Side-chain swaps in an antibody Fv against a GNAT family acetyltransferase

The target is a GNAT family acetyltransferase from Bacilli: MEYIVKSFAELSTKEFYQLAKERVAVFVVEQNCPYQEIDETDEVALHTYFLDEKGEIAAYTRIYSDNDTVHFGRVLVTAAFRGTGLGKKIVAKTLEVIHEKFPDQKIVIGAQAYLQDFYGGFGFKAISEVYLEDDIPHIDMAL

The starting Fv, numbered sequentially along each chain: VH: QVQLVQSGAEVKKPGASVKVSCKASGYNIDLYNTHWVRQAPGQGLEWMGYILFDFDFIKYNEKFKGKATMTSDTSASTAYMELSSLRSDDTAVYYCARDTPPRMYLPYWGQGTTVTVSS VL: DIVMTQSPSTLSASVGDRVTITCKASQSISKFLAWYQQKPGKAPKLLISDATTLQSGVPSRFSGSGSGTEFTLTISSLQPDDFATYFCQQYYLMPLTFGQGTKLEIK

Predicted starting complex, target first:
């Protein structure tokens, strides 16, 4: 399984189509949550993902920096690869990329609240109360 | 139709272990979290923990850490909970339940499995 | 842990009565509260999510209200099928916690 990191400009049309398809499948269709999932952040983000031997996406995150704070989100594991440990691996890889490309920047995420303990296992601490975004409970966490 | 069917009642002696199964049908077990809840005789409900299949992550209520072990077999659409070193105060009905991620309320429940621990 | 406290512990009522069950959280849980009905020997049944959202197939005589720390479940006109134990549950923070239950008995 290959780990890939590309900026928006480095992604081919087909690569971005694949990433967007999987994001919509998870965050809109599976979660039954209609919202504008593809947004302007995609144009300035690093897109990170695992590919299997057939070139299918197994896991994905995106990274962006804003006002000397680095963020990541859109954390997913595609249905075919769930239960294989990729969720932990993709977050670990994402943190490695952040430390390399954005050294000394504070890391902040807007996590879905039910994942708070998952991110806590990487050292993230809550820095906000639970709030709704697109009718989904979220909590801001910092590393 | 969404269903959760649990294994049958168990009678165990102190010090033994028991493994309860929870077979899901009518949905893809990979898309939802499976929770375990216990209810001692005449008592309320206690959350024991859950499995998040998306992230290969298990969270136990601290009260049940070391007592309960949660596993799954997605090819069989089945979740499991094993209780070790049973004591008489482990006597309870044990339920599995499915949530609606990203929300953690429980619309679907198994029928319950009675575990009785007696000397 | 967020402690959920229900009152009353037992409620005696007659068919046709309006009944109210209260659930209090030890800290604000916003709207992240569910109500369950449980009959003897049966699993709990979800009635209400997000404090006020009635689940499909639940009779309209059931309603929920509240936010923050105080929540109520109301049955506007009690029916024979409604005699059961009722639980609230918060899902604002882990661990998930339930109220101790309210037993609704026939008078």
């Amino acid at each position: 399984m290959e780990y890939i990191v590309k900026s928006f400009a480095e992604l081919s049309t087909k690569e971005f189509y694949q990433l967007a398809k999987e994001r919509v499948a998870v965050f809109v269709v599976e979660q039954n949550c209609p919202y504008q999932e593809i947004d302007e952040t995609d144009e300035v983000a690093l897109h990170t993902y695992f590919l299997d031997e057939k070139g299918e996406i197994a896991a994905y995150t995106r990274i962006y920096s804003d006002n000397d704070t680095v963020h990541f989100g859109r954390v997913l594991v595609t249905a075919a690869f769930r239960g294989t440990g990729l969720g932990k691996k993709i977050v670990a890889k994402t943190l490695e990329v952040i430390h390399e490309k954005f050294p000394d920047q504070k890391i902040v995420i807007g996590a879905q609240a039910y994942l708070q303990d998952f991110y806590g296992g990487f050292g993230f601490k809550a820095i906000s109360e639970v709030y709704l975004e697109d009718d989904i409970p979220h909590i801001d966490m910092a590393l | 139709q969404v269903q959760l069917v649990q294994s049958g009642a168990e009678v165990k002696k102190p010090g033994a272990s028991v493994k309860v199964s929870c077979k899901a049908s009518g949905y893809n077990i990979d898309l939802y979290n499976t929770h375990w809840v216990r209810q001692a005789p005449g008592q309320g409900l206690e959350w024991m923990g859950y499995i998040l299949f998306d992230f290969d992550f298990i969270k136990y209520n601290e009260k049940f850490k070391g007592k309960a072990t949660m596993t799954s077999d997605t090819s069989a659409s089945t979740a499991y909970m094993e209780l070790s070193s049973l004591r008489s105060d482990d006597t309870a009905v044990y339920y599995c339940a499915r949530d609606t991620p990203p929300r953690m309320y429980l619309p679907y429940w198994g029928q319950g499995t009675t575990v009785t621990v007696s000397s | 842990d967020i402690v959920m406290t229900q009152s009353p512990s037992t409620l005696s009522a007659s068919v046709g009565d309006r009944v109210t069950i209260t659930c209090k959280a030890s800290q604000s849980i916003s709207k992240f509260l569910a109500w369950y009905q449980q009959k003897p020997g049966k699993a709990p049944k979800l009635l209400i999510s997000d404090a006020t959202t009635l689940q499909s197939g639940v009779p309209s005589r059931f309603s929920g209200s509240g936010s923050g720390t105080e929540f109520t479940l109301t049955i506007s006109s009690l029916q024979p099928d409604d005699f059961a134990t009722y639980f609230c549950q918060q899902y604002y923070l882990m661990p998930l916690t339930f109220g101790q239950g309210t037993k609704l008995e026939i008078k």

Every structure and outcome here comes from computation, not from an assay.

Mutant 1. The modeled complex suggests that VH R103D, versus the starting design, greatly loosens binding. In CDR-H3, VH Arg103 forms a salt bridge with target Asp135 and hydrogen bonds to its backbone. The mutant has no reliable pose to inspect, but putting a carboxylate beside another carboxylate plausibly turns attraction into repulsion. The start remains the incumbent.

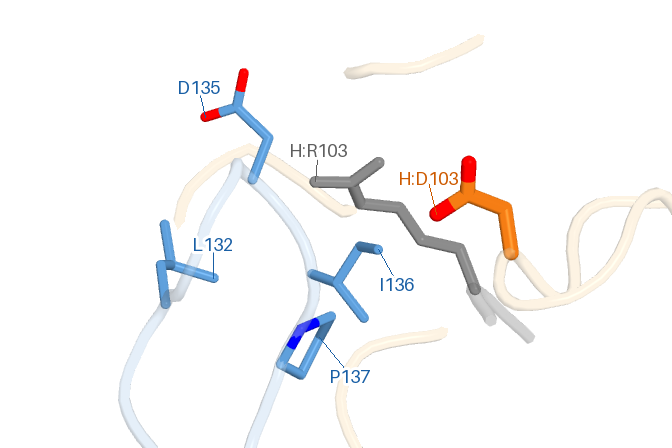
VH R103D, with the old side chain in gray, the new one in orange, and target Leu132, Asp135, Ile136 and Pro137 in blue. Each close-up shows one of several predicted models, with close polar atoms joined by dashes; the text goes by what most predictions agree on, which may be fewer bonds.

Mutant 2. In the VL Y92R mutant, the predicted interaction is much weaker. VL Tyr92, in CDR-L3, lies against target Val130 and hydrogen bonds to its backbone. A flexible, charged arginine may be a poor substitute for a ring on this nonpolar spot, though the new complex is too uncertain to show it. Tyrosine stays.

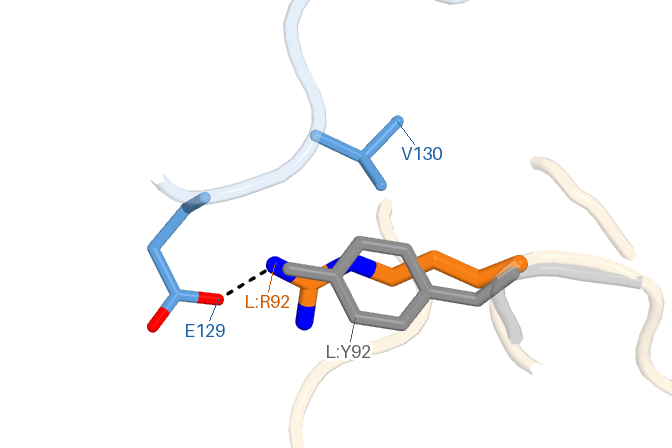
VL Y92R beside target Glu129 and Val130.

Mutant 3. The call on VL F32H is a large predicted affinity gain. This CDR-L1 ring keeps its contact with target Pro137 and trades Leu132 for Asp135, a neighbor that may suit the more polar histidine. Distant contacts shift too: VH Asp54 and Arg103 gain hydrogen bonds to the backbones of target Gly87 and Gln31, respectively, while VH Phe53 loses one to Gly83. The benefit may therefore reflect a broader reseating of the Fv. This becomes the incumbent.

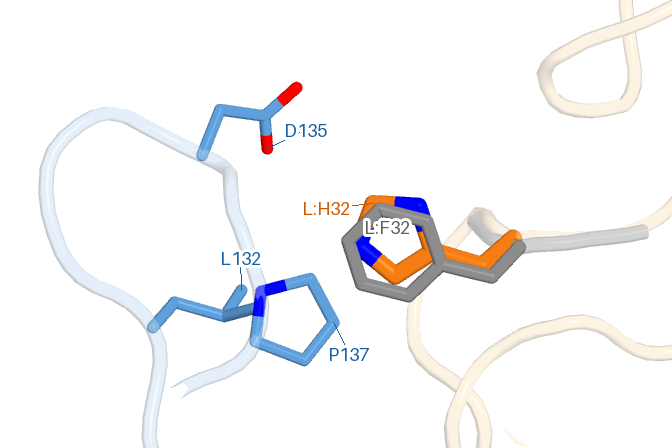
VL F32H near target Leu132, Asp135 and Pro137, with the old binder laid onto the new pose.

Mutant 4. With VH D54M, predicted engagement of the target wanes. VH Asp54, in CDR-H2, makes a salt bridge with target Arg82 and hydrogen bonds with the backbone at Gly83, Leu86 and Gly87. Methionine still touches target Val77 and Arg82 and adds Leu76, but all those polar links disappear. In this background the extra packing apparently fails to cover the cost, and the swap is dropped.

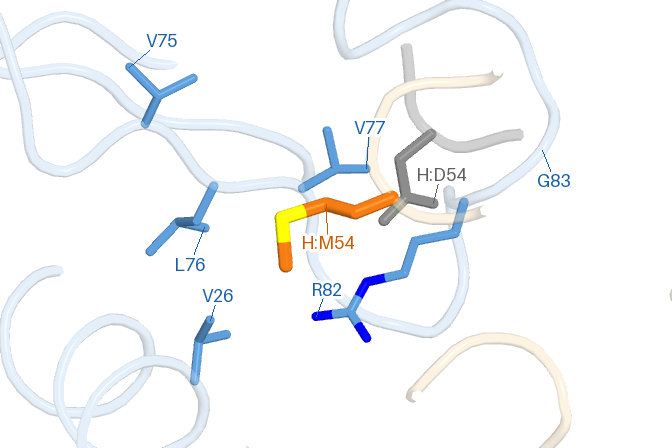
VH D54M among target Leu76, Val77, Arg82 and Gly83.

Mutant 5. Modeling suggests that VH F53Y tightens binding relative to the incumbent. Either residue at this CDR-H2 position makes the same main-chain hydrogen bond with target Gly85. The added hydroxyl has no evident partner on the target, so the contacts do not explain the gain. The swap carries forward.

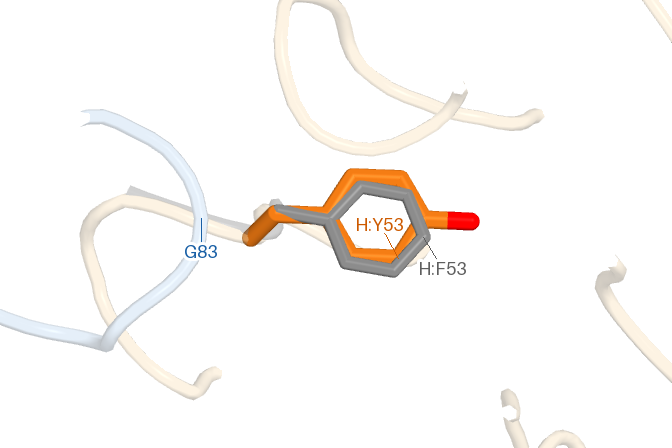
VH F53Y next to target Gly83.

Mutant 6. In the VH L52N mutant, the computed interaction is greatly weakened. VH Leu52 rests on target Tyr114, whereas asparagine only grazes Tyr114 and Leu115. Its CDR-H2 neighbors also suffer: VH Tyr53 loses its bond to target Gly85, and VH Asp54 loses its Val77 contact and its bond to Gly83. Leucine may help seat this particular version of the loop. The incumbent holds.

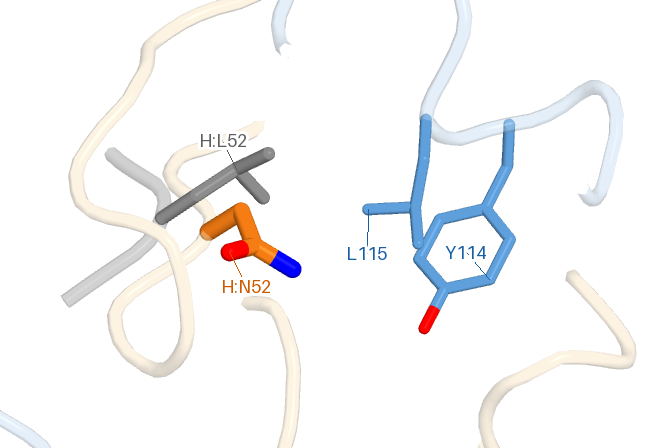
VH L52N facing target Tyr114 and Leu115.

Mutant 7. For VH F57N + VH P102T, the forecast is a large affinity loss. VH Phe57 in CDR-H2 covers target Asp117 and Phe118, while VH Pro102 in CDR-H3 nestles among target Gln31, Gln112, Tyr114 and Ile136. Losing both an aromatic face and a rigid proline could disturb two patches at once. No dependable pose emerges, and neither swap can be blamed individually. Both are discarded.

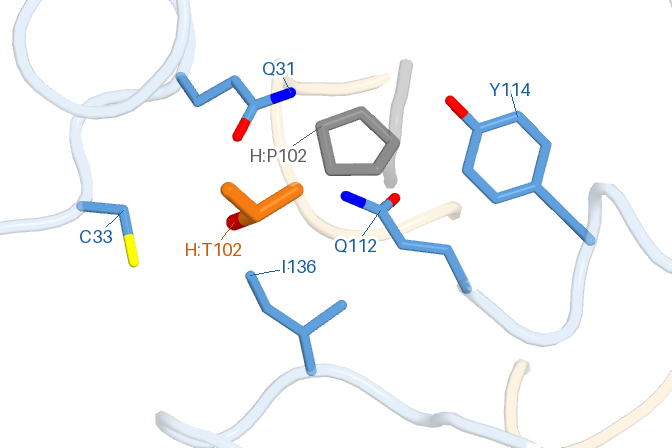
VH P102T amid target Gln31, Gln112, Tyr114 and Ile136.

Mutant 8. With VH D30L + VH D54M + VH M104L, modeled engagement intensifies. In CDR-H1, VH Leu30 gives up the aspartate's contact with target Gly83 to lie against Arg82, which it also hydrogen bonds through its own backbone. VH Met54 again exchanges polar links for packing across target Leu76, Val77 and Arg82, and VH Leu104 in CDR-H3 retains the contact with target Tyr114. Since VH D54M alone was unfavorable earlier, context seems to matter. Perhaps VH Leu30 compensates for the lost salt bridge, but no mutant isolates it. All three swaps join the incumbent.

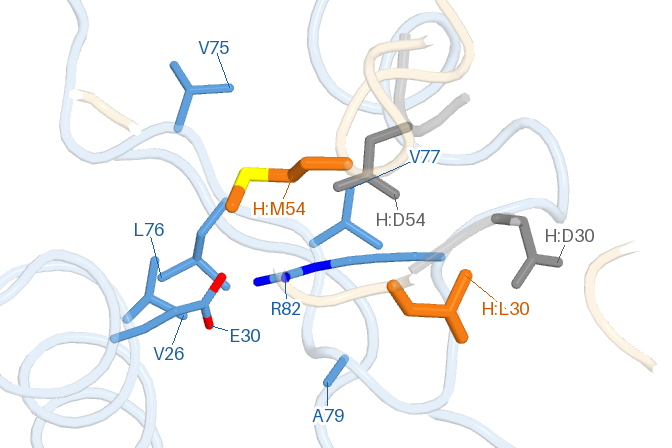
VH D54M and VH D30L around target Glu30, Leu76, Val77 and Arg82.

Mutant 9. The modeled complex suggests that VH L31V + VH D56N leaves binding about the same. The shorter VH Val31 in CDR-H1 still reaches target Glu30. VH Asn56 in CDR-H2 stays against target Gly83 but loses the aspartate's hydrogen bonds to the Gly83 and Gly85 backbone. A new main-chain bond from VH Tyr53 to target Gly83 may offset that. Neither swap is kept.

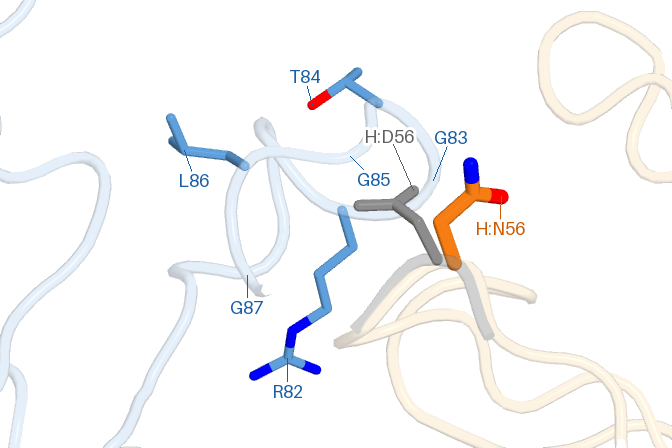
VH D56N along the target stretch from Arg82 to Gly87.

Mutant 10. In the VH F55V mutant, the predicted interaction weakens. VH Phe55 reaches from CDR-H2 into a largely nonpolar pocket of target Val75, Gly87, Leu115 and Phe118. Valine touches only Phe118, and the adjacent VH Met54 comes away from target Leu76 and Val77. Hydrophobicity without reach seems insufficient here, and phenylalanine stays.

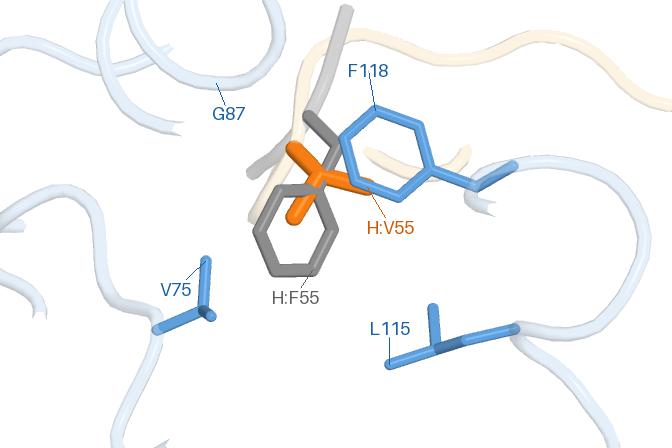
VH F55V with target Val75, Gly87, Leu115 and Phe118.

Mutant 11. The call on VL Y92D is a predicted affinity loss. The tyrosine now spans target Val130 and Pro137, which the short, charged aspartate hardly reaches. VL His32 also loses its hold on target Asp135, and VH Arg103 its bond to the target Asn32 backbone. With both charges faring poorly at VL position 92, the likely common cause is the missing ring. The incumbent stands.

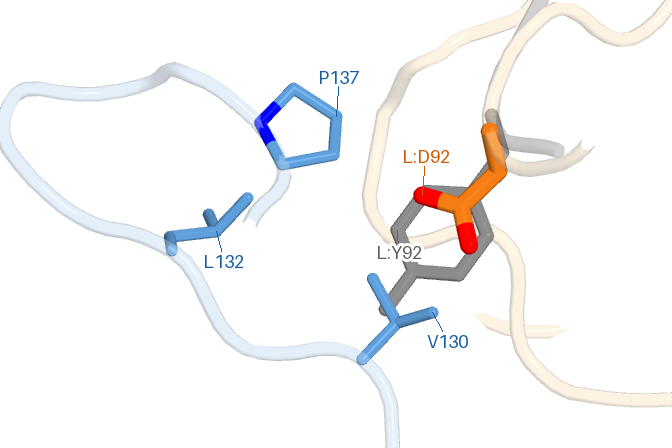
VL Y92D opposite target Val130, Leu132 and Pro137.

Mutant 12. With VH P102D + VL Y92W, computed engagement declines. VH Asp102 keeps target Ile136 but loses the proline's contacts with Gln31 and Tyr114. VL Trp92 retains target Val130 and Pro137 and adds Leu132. That makes the proline swap the likelier culprit, although a paired change cannot clear the bulkier tryptophan. Neither carries forward.

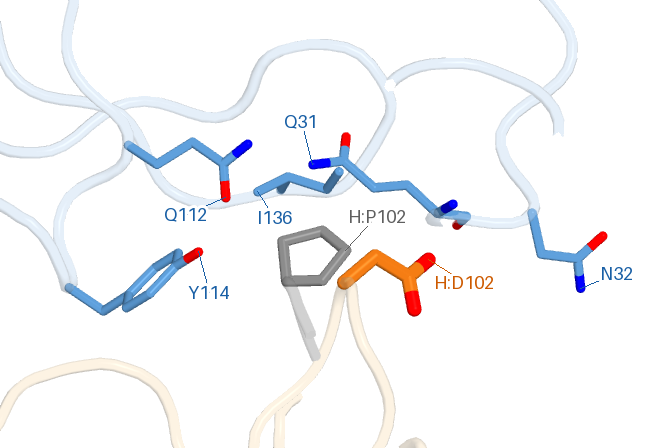
VH P102D near target Gln31, Asn32, Tyr114 and Ile136.

Mutant 13. Modeling suggests that VH L52N + VL L93Y tightens binding versus the incumbent. In CDR-L3, VL Leu93 touches only target Val130, while tyrosine also reaches Ala113 and Gln116 and hydrogen bonds to the latter. VH Asn52 again makes scant contact, giving up the leucine's packing on target Leu115. This time, however, VH Tyr53 and Asp56 gain backbone hydrogen bonds to target Gly83 and Lys88, respectively. The tyrosine may outweigh a cost at VH position 52, or the loop may tolerate asparagine now that it carries VH Met54. The pair becomes the incumbent.

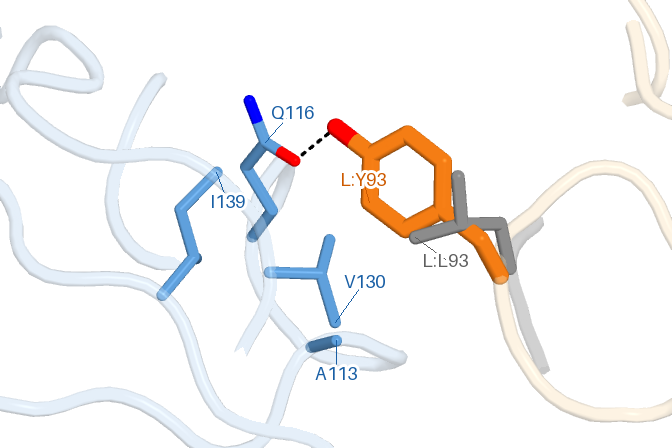
VL L93Y beside target Ala113, Gln116, Val130 and Ile139.

Mutant 14. In the VH M54N + VH P101W mutant, the modeled interaction is weaker. VH Asn54 hydrogen bonds to target Arg82 but abandons Leu76 and Val77. In CDR-H3, VH Trp101 presses on target Gln31, Tyr114 and Leu115, where proline made little contact, while VH Tyr50 loses its packing on Tyr114. Lost nonpolar contact, crowding by the indole, or both could be responsible. The pair is dropped.

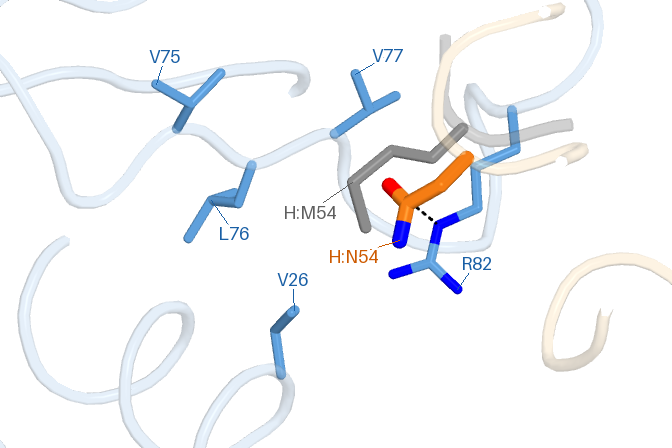
VH M54N facing target Val75, Leu76, Val77 and Arg82.

Mutant 15. For VL H32F, the forecast is essentially unchanged affinity. Phenylalanine keeps target Leu132 and Pro137 but lacks the histidine's packing and hydrogen bond at Asp135. This reverses the swap that helped so much in mutant 3, and the contacts do not explain the difference. Possibly the swaps accumulated since then make the interface less dependent on this position. Histidine stays.

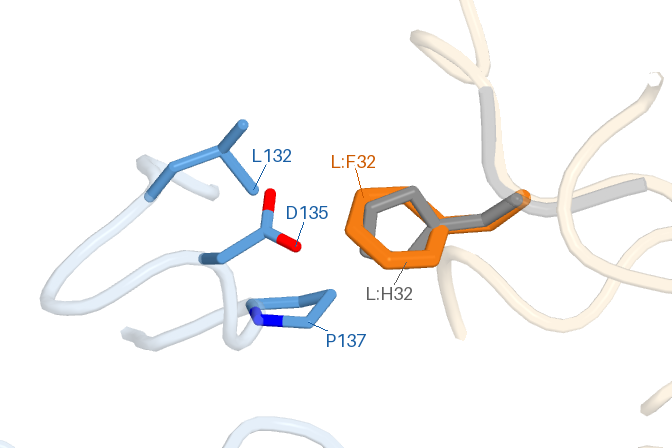
VL H32F against target Leu132, Asp135 and Pro137.

Mutant 16. With VH F55M, predicted engagement persists about unchanged. Methionine loses target Leu115 but still reaches Val75, Gly87 and Phe118, and VH Asn52 picks up a hydrogen bond to target Tyr114. Set beside the valine result, this suggests that the pocket needs nonpolar length more than aromaticity. The incumbent keeps its phenylalanine.

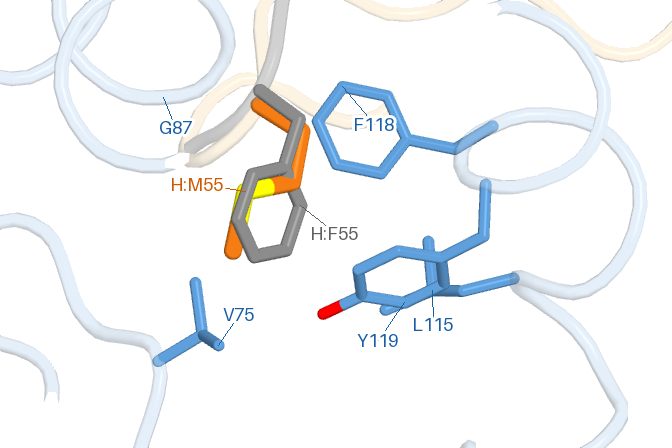
VH F55M among target Val75, Gly87, Leu115 and Phe118.

The best design overall is mutant 13, which has a confidently modeled interface and is predicted to bind far better than the start. It carries VH D30L + L52N + F53Y + D54M + M104L and VL F32H + L93Y.

Its sequence: VH: QVQLVQSGAEVKKPGASVKVSCKASGYNILLYNTHWVRQAPGQGLEWMGYINYMFDFIKYNEKFKGKATMTSDTSASTAYMELSSLRSDDTAVYYCARDTPPRLYLPYWGQGTTVTVSS VL: DIVMTQSPSTLSASVGDRVTITCKASQSISKHLAWYQQKPGKAPKLLISDATTLQSGVPSRFSGSGSGTEFTLTISSLQPDDFATYFCQQYYYMPLTFGQGTKLEIK

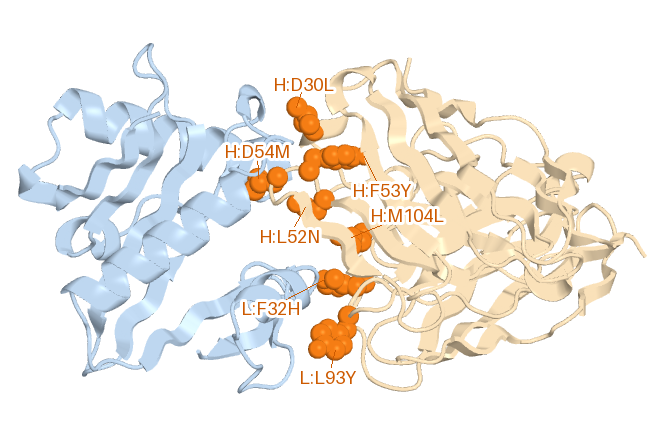
The whole final complex, with the target in pale blue, the binder in pale orange and the side chains that differ from the start as orange spheres.

Against this target, the predictions favor a CDR-H2 that combines nonpolar reach with hydrogen bonds to the target's glycine-rich loop. VH position 55 needs a long hydrophobic side chain, phenylalanine or methionine, for the pocket at target Val75 and Phe118. Tyrosine is preferred to phenylalanine at VH position 53. VH Met54 covers target Leu76 and Val77, but appears in an improved design only alongside VH Leu30 and Leu104. VH Phe57 and Lys59 meet target Asp117, and VH Tyr50 and Leu104 meet target Tyr114, though none of these is tested alone.

In CDR-H3, the best models keep VH Pro102 and Arg103, the arginine ending up bonded to the backbone of target Gln31 and Asn32. On VL they favor rings over the patch of target Val130, Leu132 and Pro137: tyrosine at 92, a tyrosine at 93 that also reaches target Gln116, and histidine at 32, where phenylalanine does about as well in the final background.

The predictions argue against aspartate at VH 103, a charged residue at VL 92, a short side chain at VH 55 and, less certainly, replacing VH Pro102. Swaps at VH 52, VH 54 and VL 32 fare differently depending on what accompanies them, so recheck them whenever the background changes.